The target is a PPPDE peptidase domain-containing protein from Hexamitinae, possibly a single domain of it.

Target sequence: MPLPPYSMTWTVIPCLSHVVPFVGHMAIVDSTGLQYDFGGTNYVHQSRSETIFGEPCRYYQFNLTEEQKEKWDITINKWVREFEHQPYNFCSNNCHDFVVKILNEIGVDGKTNQSVPYLVAKYRFKMTKMKNFCC

Starting nanobody, numbered sequentially along the chain: QVQLVESGGGLVQAGGSLRLSCAASGSTFSLLNIGWYRQAPGKQRDFLAVILSTGRTHYADSVKGRFTISRDNAKNTAYLQMNSLKVEDTAVYYCAAGLMPFLGLNYWGQGTQVTVSS

Here is the predicted structure of the unmutated complex.
Amino acid sequence: MPLPPYSMTWTVIPCLSHVVPFVGHMAIVDSTGLQYDFGGTNYVHQSRSETIFGEPCRYYQFNLTEEQKEKWDITINKWVREFEHQPYNFCSNNCHDFVVKILNEIGVDGKTNQSVPYLVAKYRFKMTKMKNFCC
Amino acid sequence: QVQLVESGGGLVQAGGSLRLSCAASGSTFSLLNIGWYRQAPGKQRDFLAVILSTGRTHYADSVKGRFTISRDNAKNTAYLQMNSLKVEDTAVYYCAAGLMPFLGLNYWGQGTQVTVSS
Repeated sequence: MPLPPYSMTWTVIPCLSHVVPFVGHMAIVDSTGLQYDFGGTNYVHQSRSETIFGEPCRYYQFNLTEEQKEKWDITINKWVREFEHQPYNFCSNNCHDFVVKILNEIGVDGKTNQSVPYLVAKYRFKMTKMKNFCC
Repeated sequence: QVQLVESGGGLVQAGGSLRLSCAASGSTFSLLNIGWYRQAPGKQRDFLAVILSTGRTHYADSVKGRFTISRDNAKNTAYLQMNSLKVEDTAVYYCAAGLMPFLGLNYWGQGTQVTVSS
């Protein structure tokens, strides 16, 4: 099942999402449907179907301007290089930081310096369930 | 308090194969997520592969198709099978483990040297 281009996805984190159901693993999908996620392996995983924790079960497809669409893939690739080989840190350098760096640089709300907790919560609330996936 | 010991490193000719082992103690092995990394002198540590407690695996593009990670929960051991070795695979290889991959892999072994000669 192809992933929606220009989107952000959400995946259950085993054990953690059972205790804090709103919190999960986030990833970004480029214009071609390729998903990128940064997890505890210090590596940005790339796949057309799954994150390091499995298939996503929620998504949000951004309604981007043409200028933002033109910058989307380039911005993702920039932050892939910046996060690749960096130490993963649950509090300061995690999957949410990766996604939020991209969203802020694109300026999805017309703003470029929004906090990680704010953007994560905002877009998690807006997400749609993916068909045929458990969440 | 997880302790990891790598073994199986050594000298091997290019094109050859080698299997590394990572023996774990100090925690329930079946709950651990295990990863393999390597570091060549003067270079950053590179991710190679991870096997989650669920059995799910992920590989870096640079080794996909050549390296295979596996685990044997009965022996408290994870393995990295390395095939079609190249001189550029020469490095110190580390295993790492963690109970929650969202929190990172917090336990590291001492490393084992792999040298690939031409």

All structures and binding effects described here are computed estimates that only experiments could confirm.

## Trial 1: R56Y

In the binder's CDR2, R56 forms a salt bridge with target E50 and rests against G54, both in a loop. The substitution R56Y is disfavored by the calculation. The variant has no reliable pose, so its contacts are unknown. Tyrosine is uncharged, and losing the ion pair with E50 is a plausible cause. The starting design remains the template, the best design so far, on which the next trial is made.

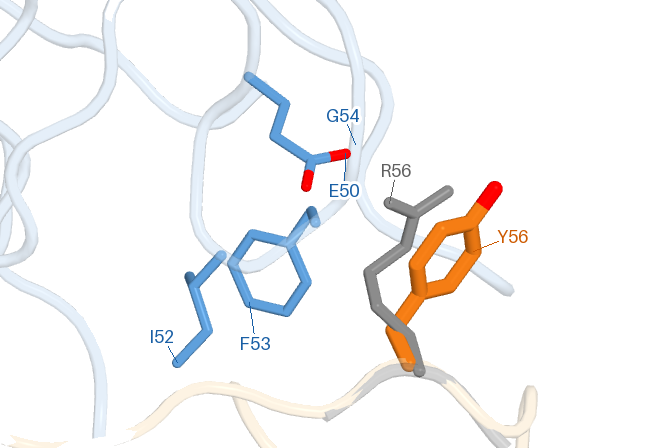
R56Y is laid onto the earlier pose near target E50, I52, F53 and G54, with the old side chain gray, the new one orange and target residues blue. The close-ups each come from a single predicted structure, whose polar contacts are dashed; the description keeps to bonds found in a majority of the models.

## Trial 2: F102V

The ring of F102, in the binder's CDR3, lies against target I13, L16 and F90, while its backbone hydrogen-bonds to Y88. With F102V, computed binding goes down, and no dependable pose emerges. Valine is hydrophobic too, but may be too short to span these nonpolar residues. The template keeps F102.

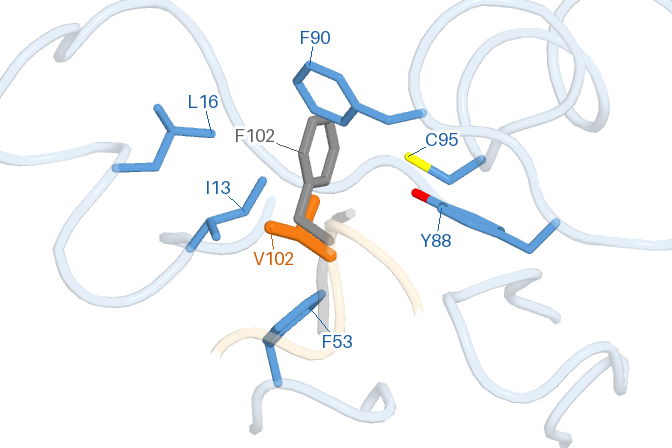
F102V is shown with target I13, L16, F53, Y88, F90 and C95.

## Trial 3: R56Q

R56Q puts a neutral amide in place of the binder arginine that pairs with target E50 and touches G54. The variant is predicted to bind more weakly and is set aside. Its placement is uncertain. Glutamine can donate hydrogen bonds, but these probably cannot replace arginine's reach and positive charge.

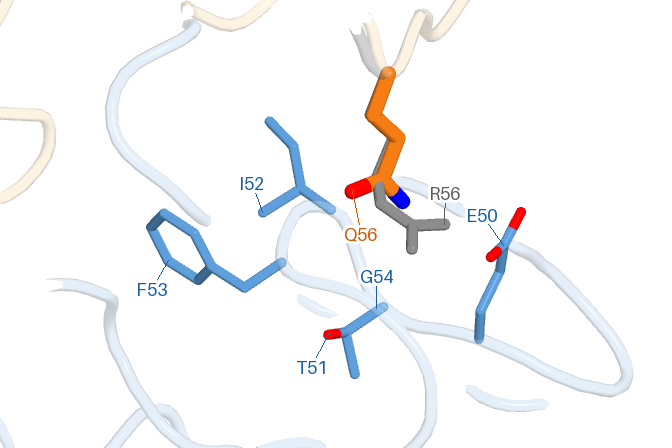
R56Q is overlaid on the earlier pose beside target E50, T51, I52, F53 and G54.

## Trial 4: F102E

F102E introduces an acid where the binder's ring meets target I13, L16 and F90. This substitution is expected to hurt and is not kept. The model cannot place the variant with confidence, but a carboxylate among nonpolar side chains would give up water with little compensation.

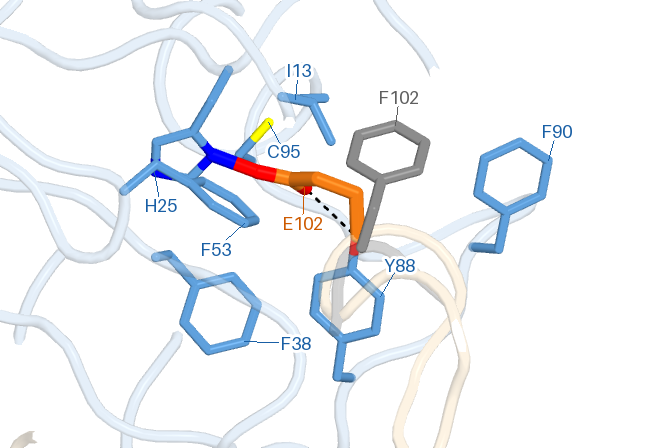
F102E appears among target I13, H25, F38, F53, Y88, F90 and C95.

## Trial 5: F102A

F102A trims the binder side chain that contacts target I13, L16 and F90 to a methyl group. The calculation disfavors it and yields no trustworthy pose. Alanine retains the backbone that hydrogen-bonds to target Y88, so the result suggests that the ring itself matters. F102 stays.

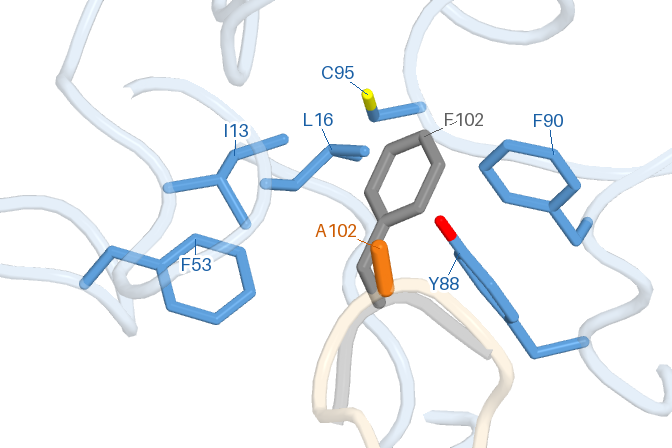
F102A is drawn with target I13, L16, F53, Y88, F90 and C95.

## Trial 6: L103R

L103, the next residue in the binder's CDR3, leans on target F90. With L103R, computed binding is essentially unchanged. The arginine only grazes target Y88. Elsewhere, binder M100 gains contact with target G40 and T41 and binder P101 with I13, while binder Y37 stops packing against T41. These gains and losses may cancel, and the template keeps leucine.

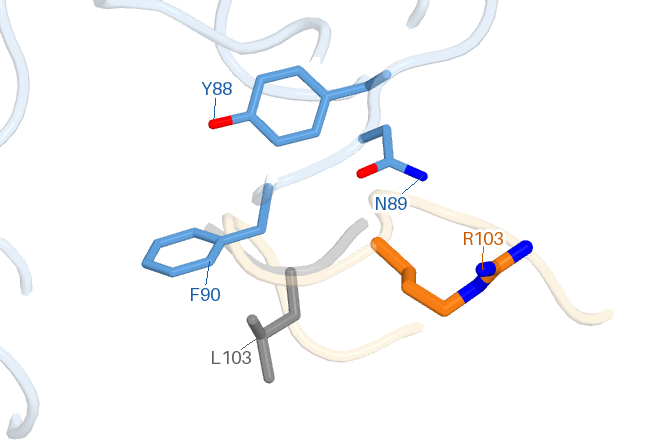
L103R is shown near target Y88, N89 and F90.

## Trial 7: Y59F

Y59F removes the hydroxyl from a binder CDR2 residue that has no persistent contact with the target. The calculation is indifferent to the change. Phenylalanine makes no steady contact either, which probably explains why the hydroxyl matters little. The substitution is not carried forward.

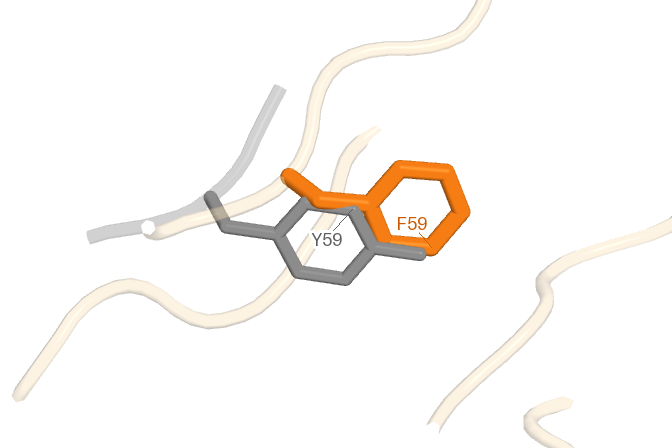
Y59F is shown with no target residue close enough to be drawn.

## Trial 8: R56L

R56L places a branched hydrocarbon at the binder position that contacts target E50 and G54. Computed binding goes down, so R56 stays. No reliable pose is available, but leucine has nothing to offer the E50 carboxylate, which fits the idea that charge matters here.

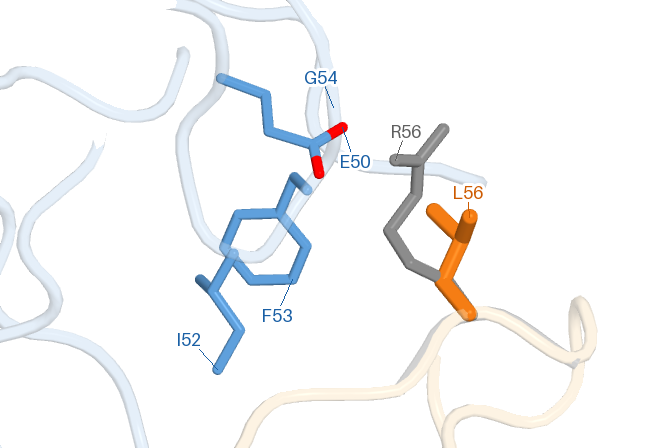
R56L is superimposed on the earlier pose with target E50, I52, F53 and G54.

## Trial 9: R56M

Methionine is long and flexible, like the binder arginine that bridges to target E50 and lies against G54. The R56M variant is predicted to bind more weakly and is dropped. Its pose is also unresolved. A flexible chain without the charged tip appears insufficient.

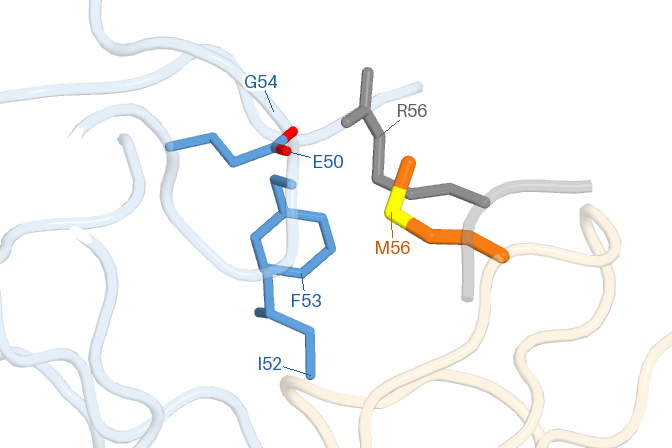
R56M is shown beside target E50, I52, F53 and G54.

## Trial 10: F102R

F102R exchanges the binder ring that touches target I13, L16 and F90 for a long, positive side chain. The substitution is disfavored by the calculation, with no credible pose, and the template is unchanged. Since glutamate also fares poorly, this nonpolar patch seems unsuited to either charge.

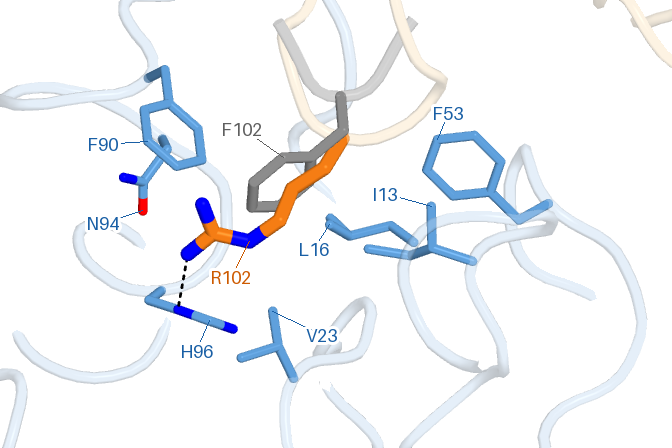
F102R appears with target I13, L16, V23, F53, F90, N94 and H96.

## Trial 11: H58I

H58, in the binder's CDR2, packs against target H45 and I52 and hydrogen-bonds to H45 and the I52 backbone. H58I leaves computed binding about level. Isoleucine preserves the packing but loses the hydrogen bonds. Meanwhile, binder R56 leaves target G54 and bonds to the backbones of T51 and I52, and binder L105 forms a backbone-to-backbone hydrogen bond with target G40. These new bonds may make up the loss. The template retains H58.

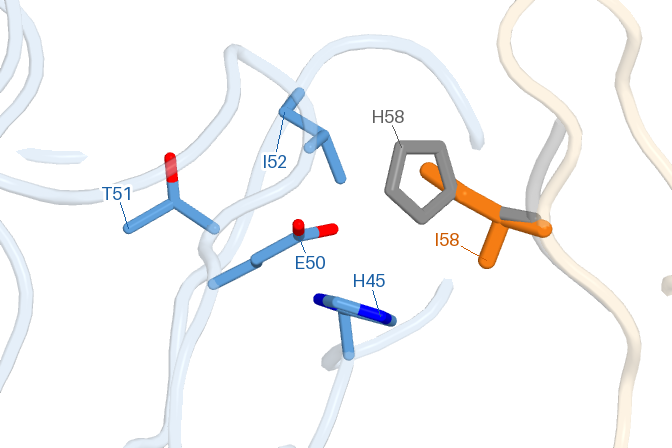
H58I is drawn with target H45, E50, T51 and I52.

## Trial 12: T57I

T57 sits between R56 and H58 in the binder's CDR2 and has no steady target contact of its own. T57I is expected to help, and it enters the template. The isoleucine likewise makes no lasting contact, so the interface does not explain the gain. An effect on the shape of CDR2 is possible but unproven.

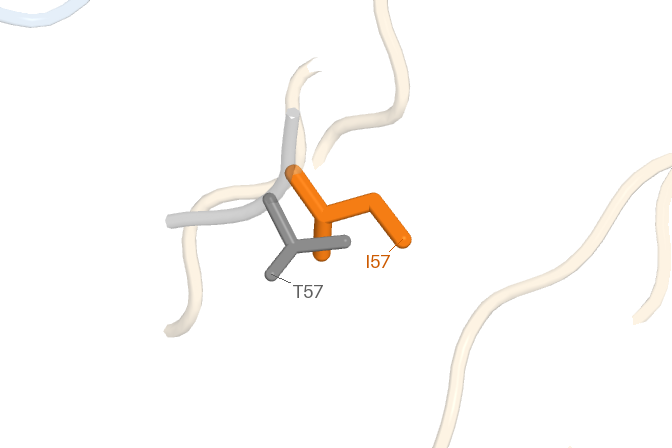
T57I is shown without target residues, as none lies close enough.

## Trial 13: V50I

V50, at the start of the binder's CDR2, rests on target T41. V50I lengthens it by one carbon, and the variant is predicted to bind much more tightly. The isoleucine merely brushes target I52. Binder H58 gains packing against Y43 on a target strand, while binder F47 loses contact with T41. Such slight direct contact hardly accounts for so large a gain, and the extra bulk may instead change how neighboring residues settle. The template now carries T57I and V50I.

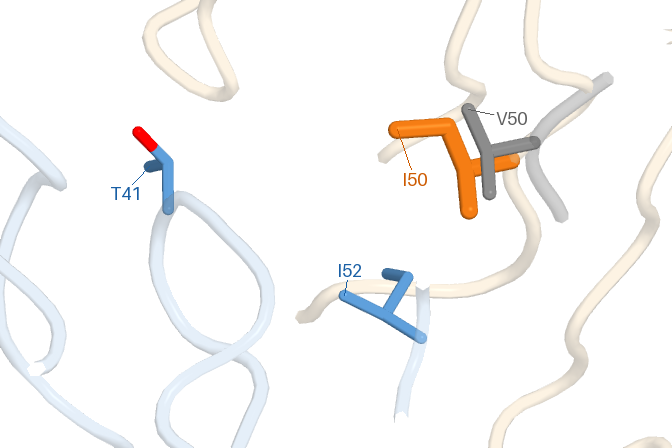
V50I is shown with target T41 and I52.

## Trial 14: G104R

G104, in the binder's CDR3, makes only glancing contact with target Y88. When G104R gives it a long, positive side chain, computed binding goes down. The arginine does pack against Y88, so added contact alone is not enough. Its length or charge may suit this target loop poorly. The template keeps glycine.

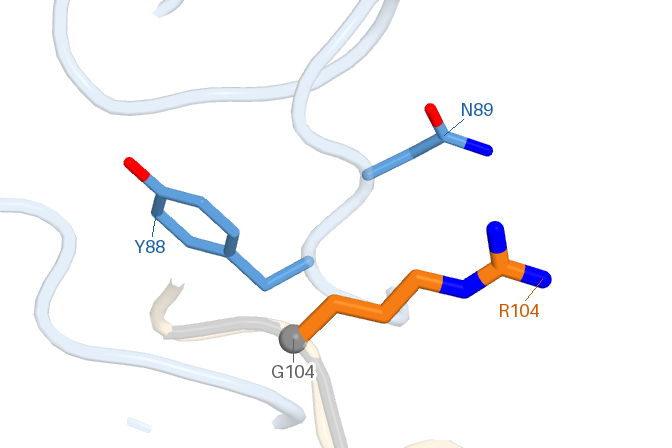
G104R is drawn next to target Y88 and N89.

## Trial 15: F102W

In the current template, binder F102 packs only against target F90. F102W, which enlarges the aromatic side chain, is strongly disfavored by the calculation. Tryptophan reaches target I13, C15, L16 and F90 and makes a backbone hydrogen bond to Y88, but the binder's pose shifts. Binder F47 and I50 gain contact with target T41, binder P101 moves from target L16 to F53, and binder L103 loses target G39 and I52.

The larger ring probably makes its contacts at the expense of its neighbors' fit. With smaller and charged residues also disfavored, phenylalanine seems the best match among those tried, and it stays.

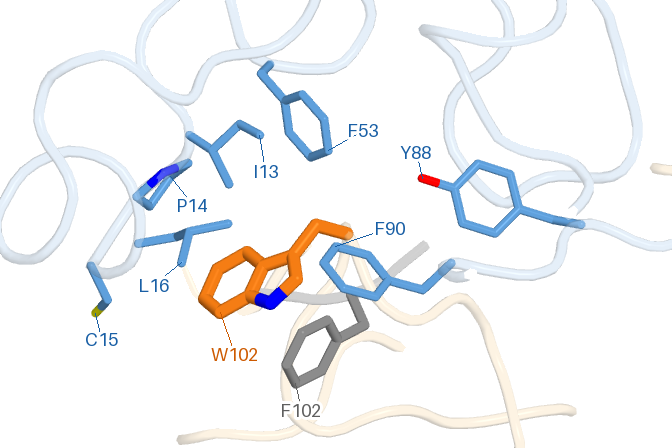
F102W appears with target I13, P14, C15, L16, F53, Y88 and F90.

## Trial 16: G104D

G104D adds a short, acidic side chain where the binder's glycine just skims target Y88. The calculation favors this substitution. Aspartate packs against target Y88, N89 and F90 and hydrogen-bonds to the F90 backbone. A compact carboxylate can accept a hydrogen bond from a backbone NH, which may explain why it suits this loop better than arginine. G104D joins T57I and V50I in the template.

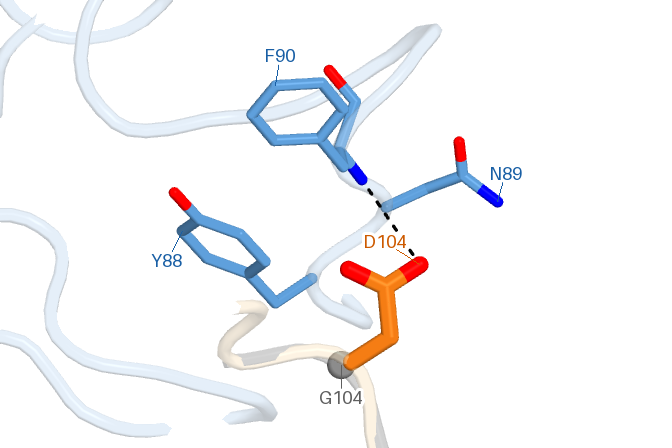
G104D is shown against target Y88, N89 and F90.

## Trial 17: R56Y

R56Y is now tested in the updated template, where binder R56 forms its salt bridge with target E50 and packs against F53 and G54. Computed binding falls sharply, and arginine is retained. Tyrosine keeps the packing against F53 and G54 but loses the salt bridge. This supports the inference that the ion pair is what all the neutral replacements lack.

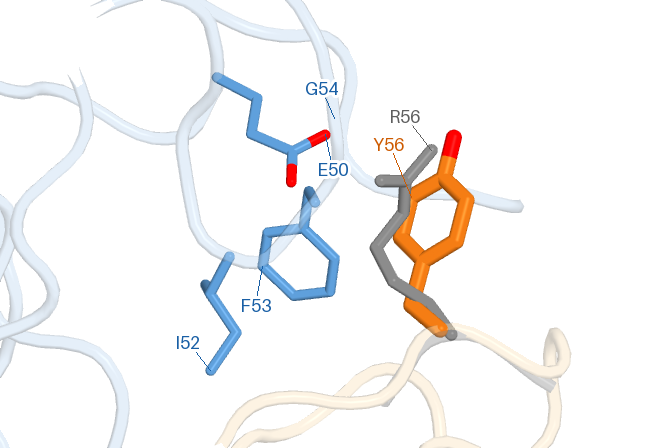
R56Y is drawn with target E50, I52, F53 and G54.

## What the target asks of a binder

The best design overall carries V50I, T57I and G104D. It is predicted to bind much more tightly than the starting nanobody, and its interface is modelled with confidence.

Final sequence: QVQLVESGGGLVQAGGSLRLSCAASGSTFSLLNIGWYRQAPGKQRDFLAIILSTGRIHYADSVKGRFTISRDNAKNTAYLQMNSLKVEDTAVYYCAAGLMPFLDLNYWGQGTQVTVSS

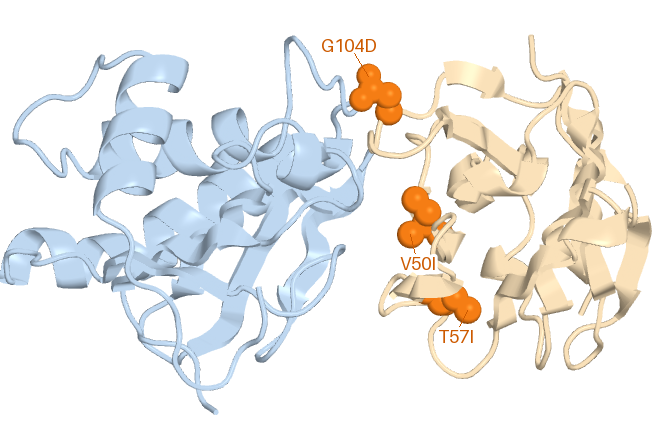
The final complex shows the target in pale blue and the binder in pale orange, with side chains that differ from the start as orange spheres.

In CDR2, the predictions favor arginine at binder position 56, paired with target E50. Isoleucine is preferred to valine at 50 and to threonine at 57, although direct contacts explain neither preference well. Binder H58 lies against target Y43, H45 and I52 and hydrogen-bonds to H45 and the I52 backbone, though isoleucine served about as well in the starting design.

In CDR3, the predictions favor phenylalanine at 102, against target F90, and a short hydrogen-bond acceptor, aspartate, at 104, beside the F90 backbone. Binder L103 contacts target G39, I52, F53 and Y88. Its tolerance of arginine was tested only in the starting design, where its contacts differed.

Positions that were never varied complete the modelled interface. Binder Y37 and Q44 hydrogen-bond to the target's T41 backbone and H85, respectively, while binder F47 rests on target Y43, L52 on F53, T54 on P14 and P101 on L16.

The calculations argue against a neutral residue at binder position 56, a smaller, larger or charged one at 102, and arginine at 104. They favor preserving the salt bridge and the phenylalanine, with modest additions around them.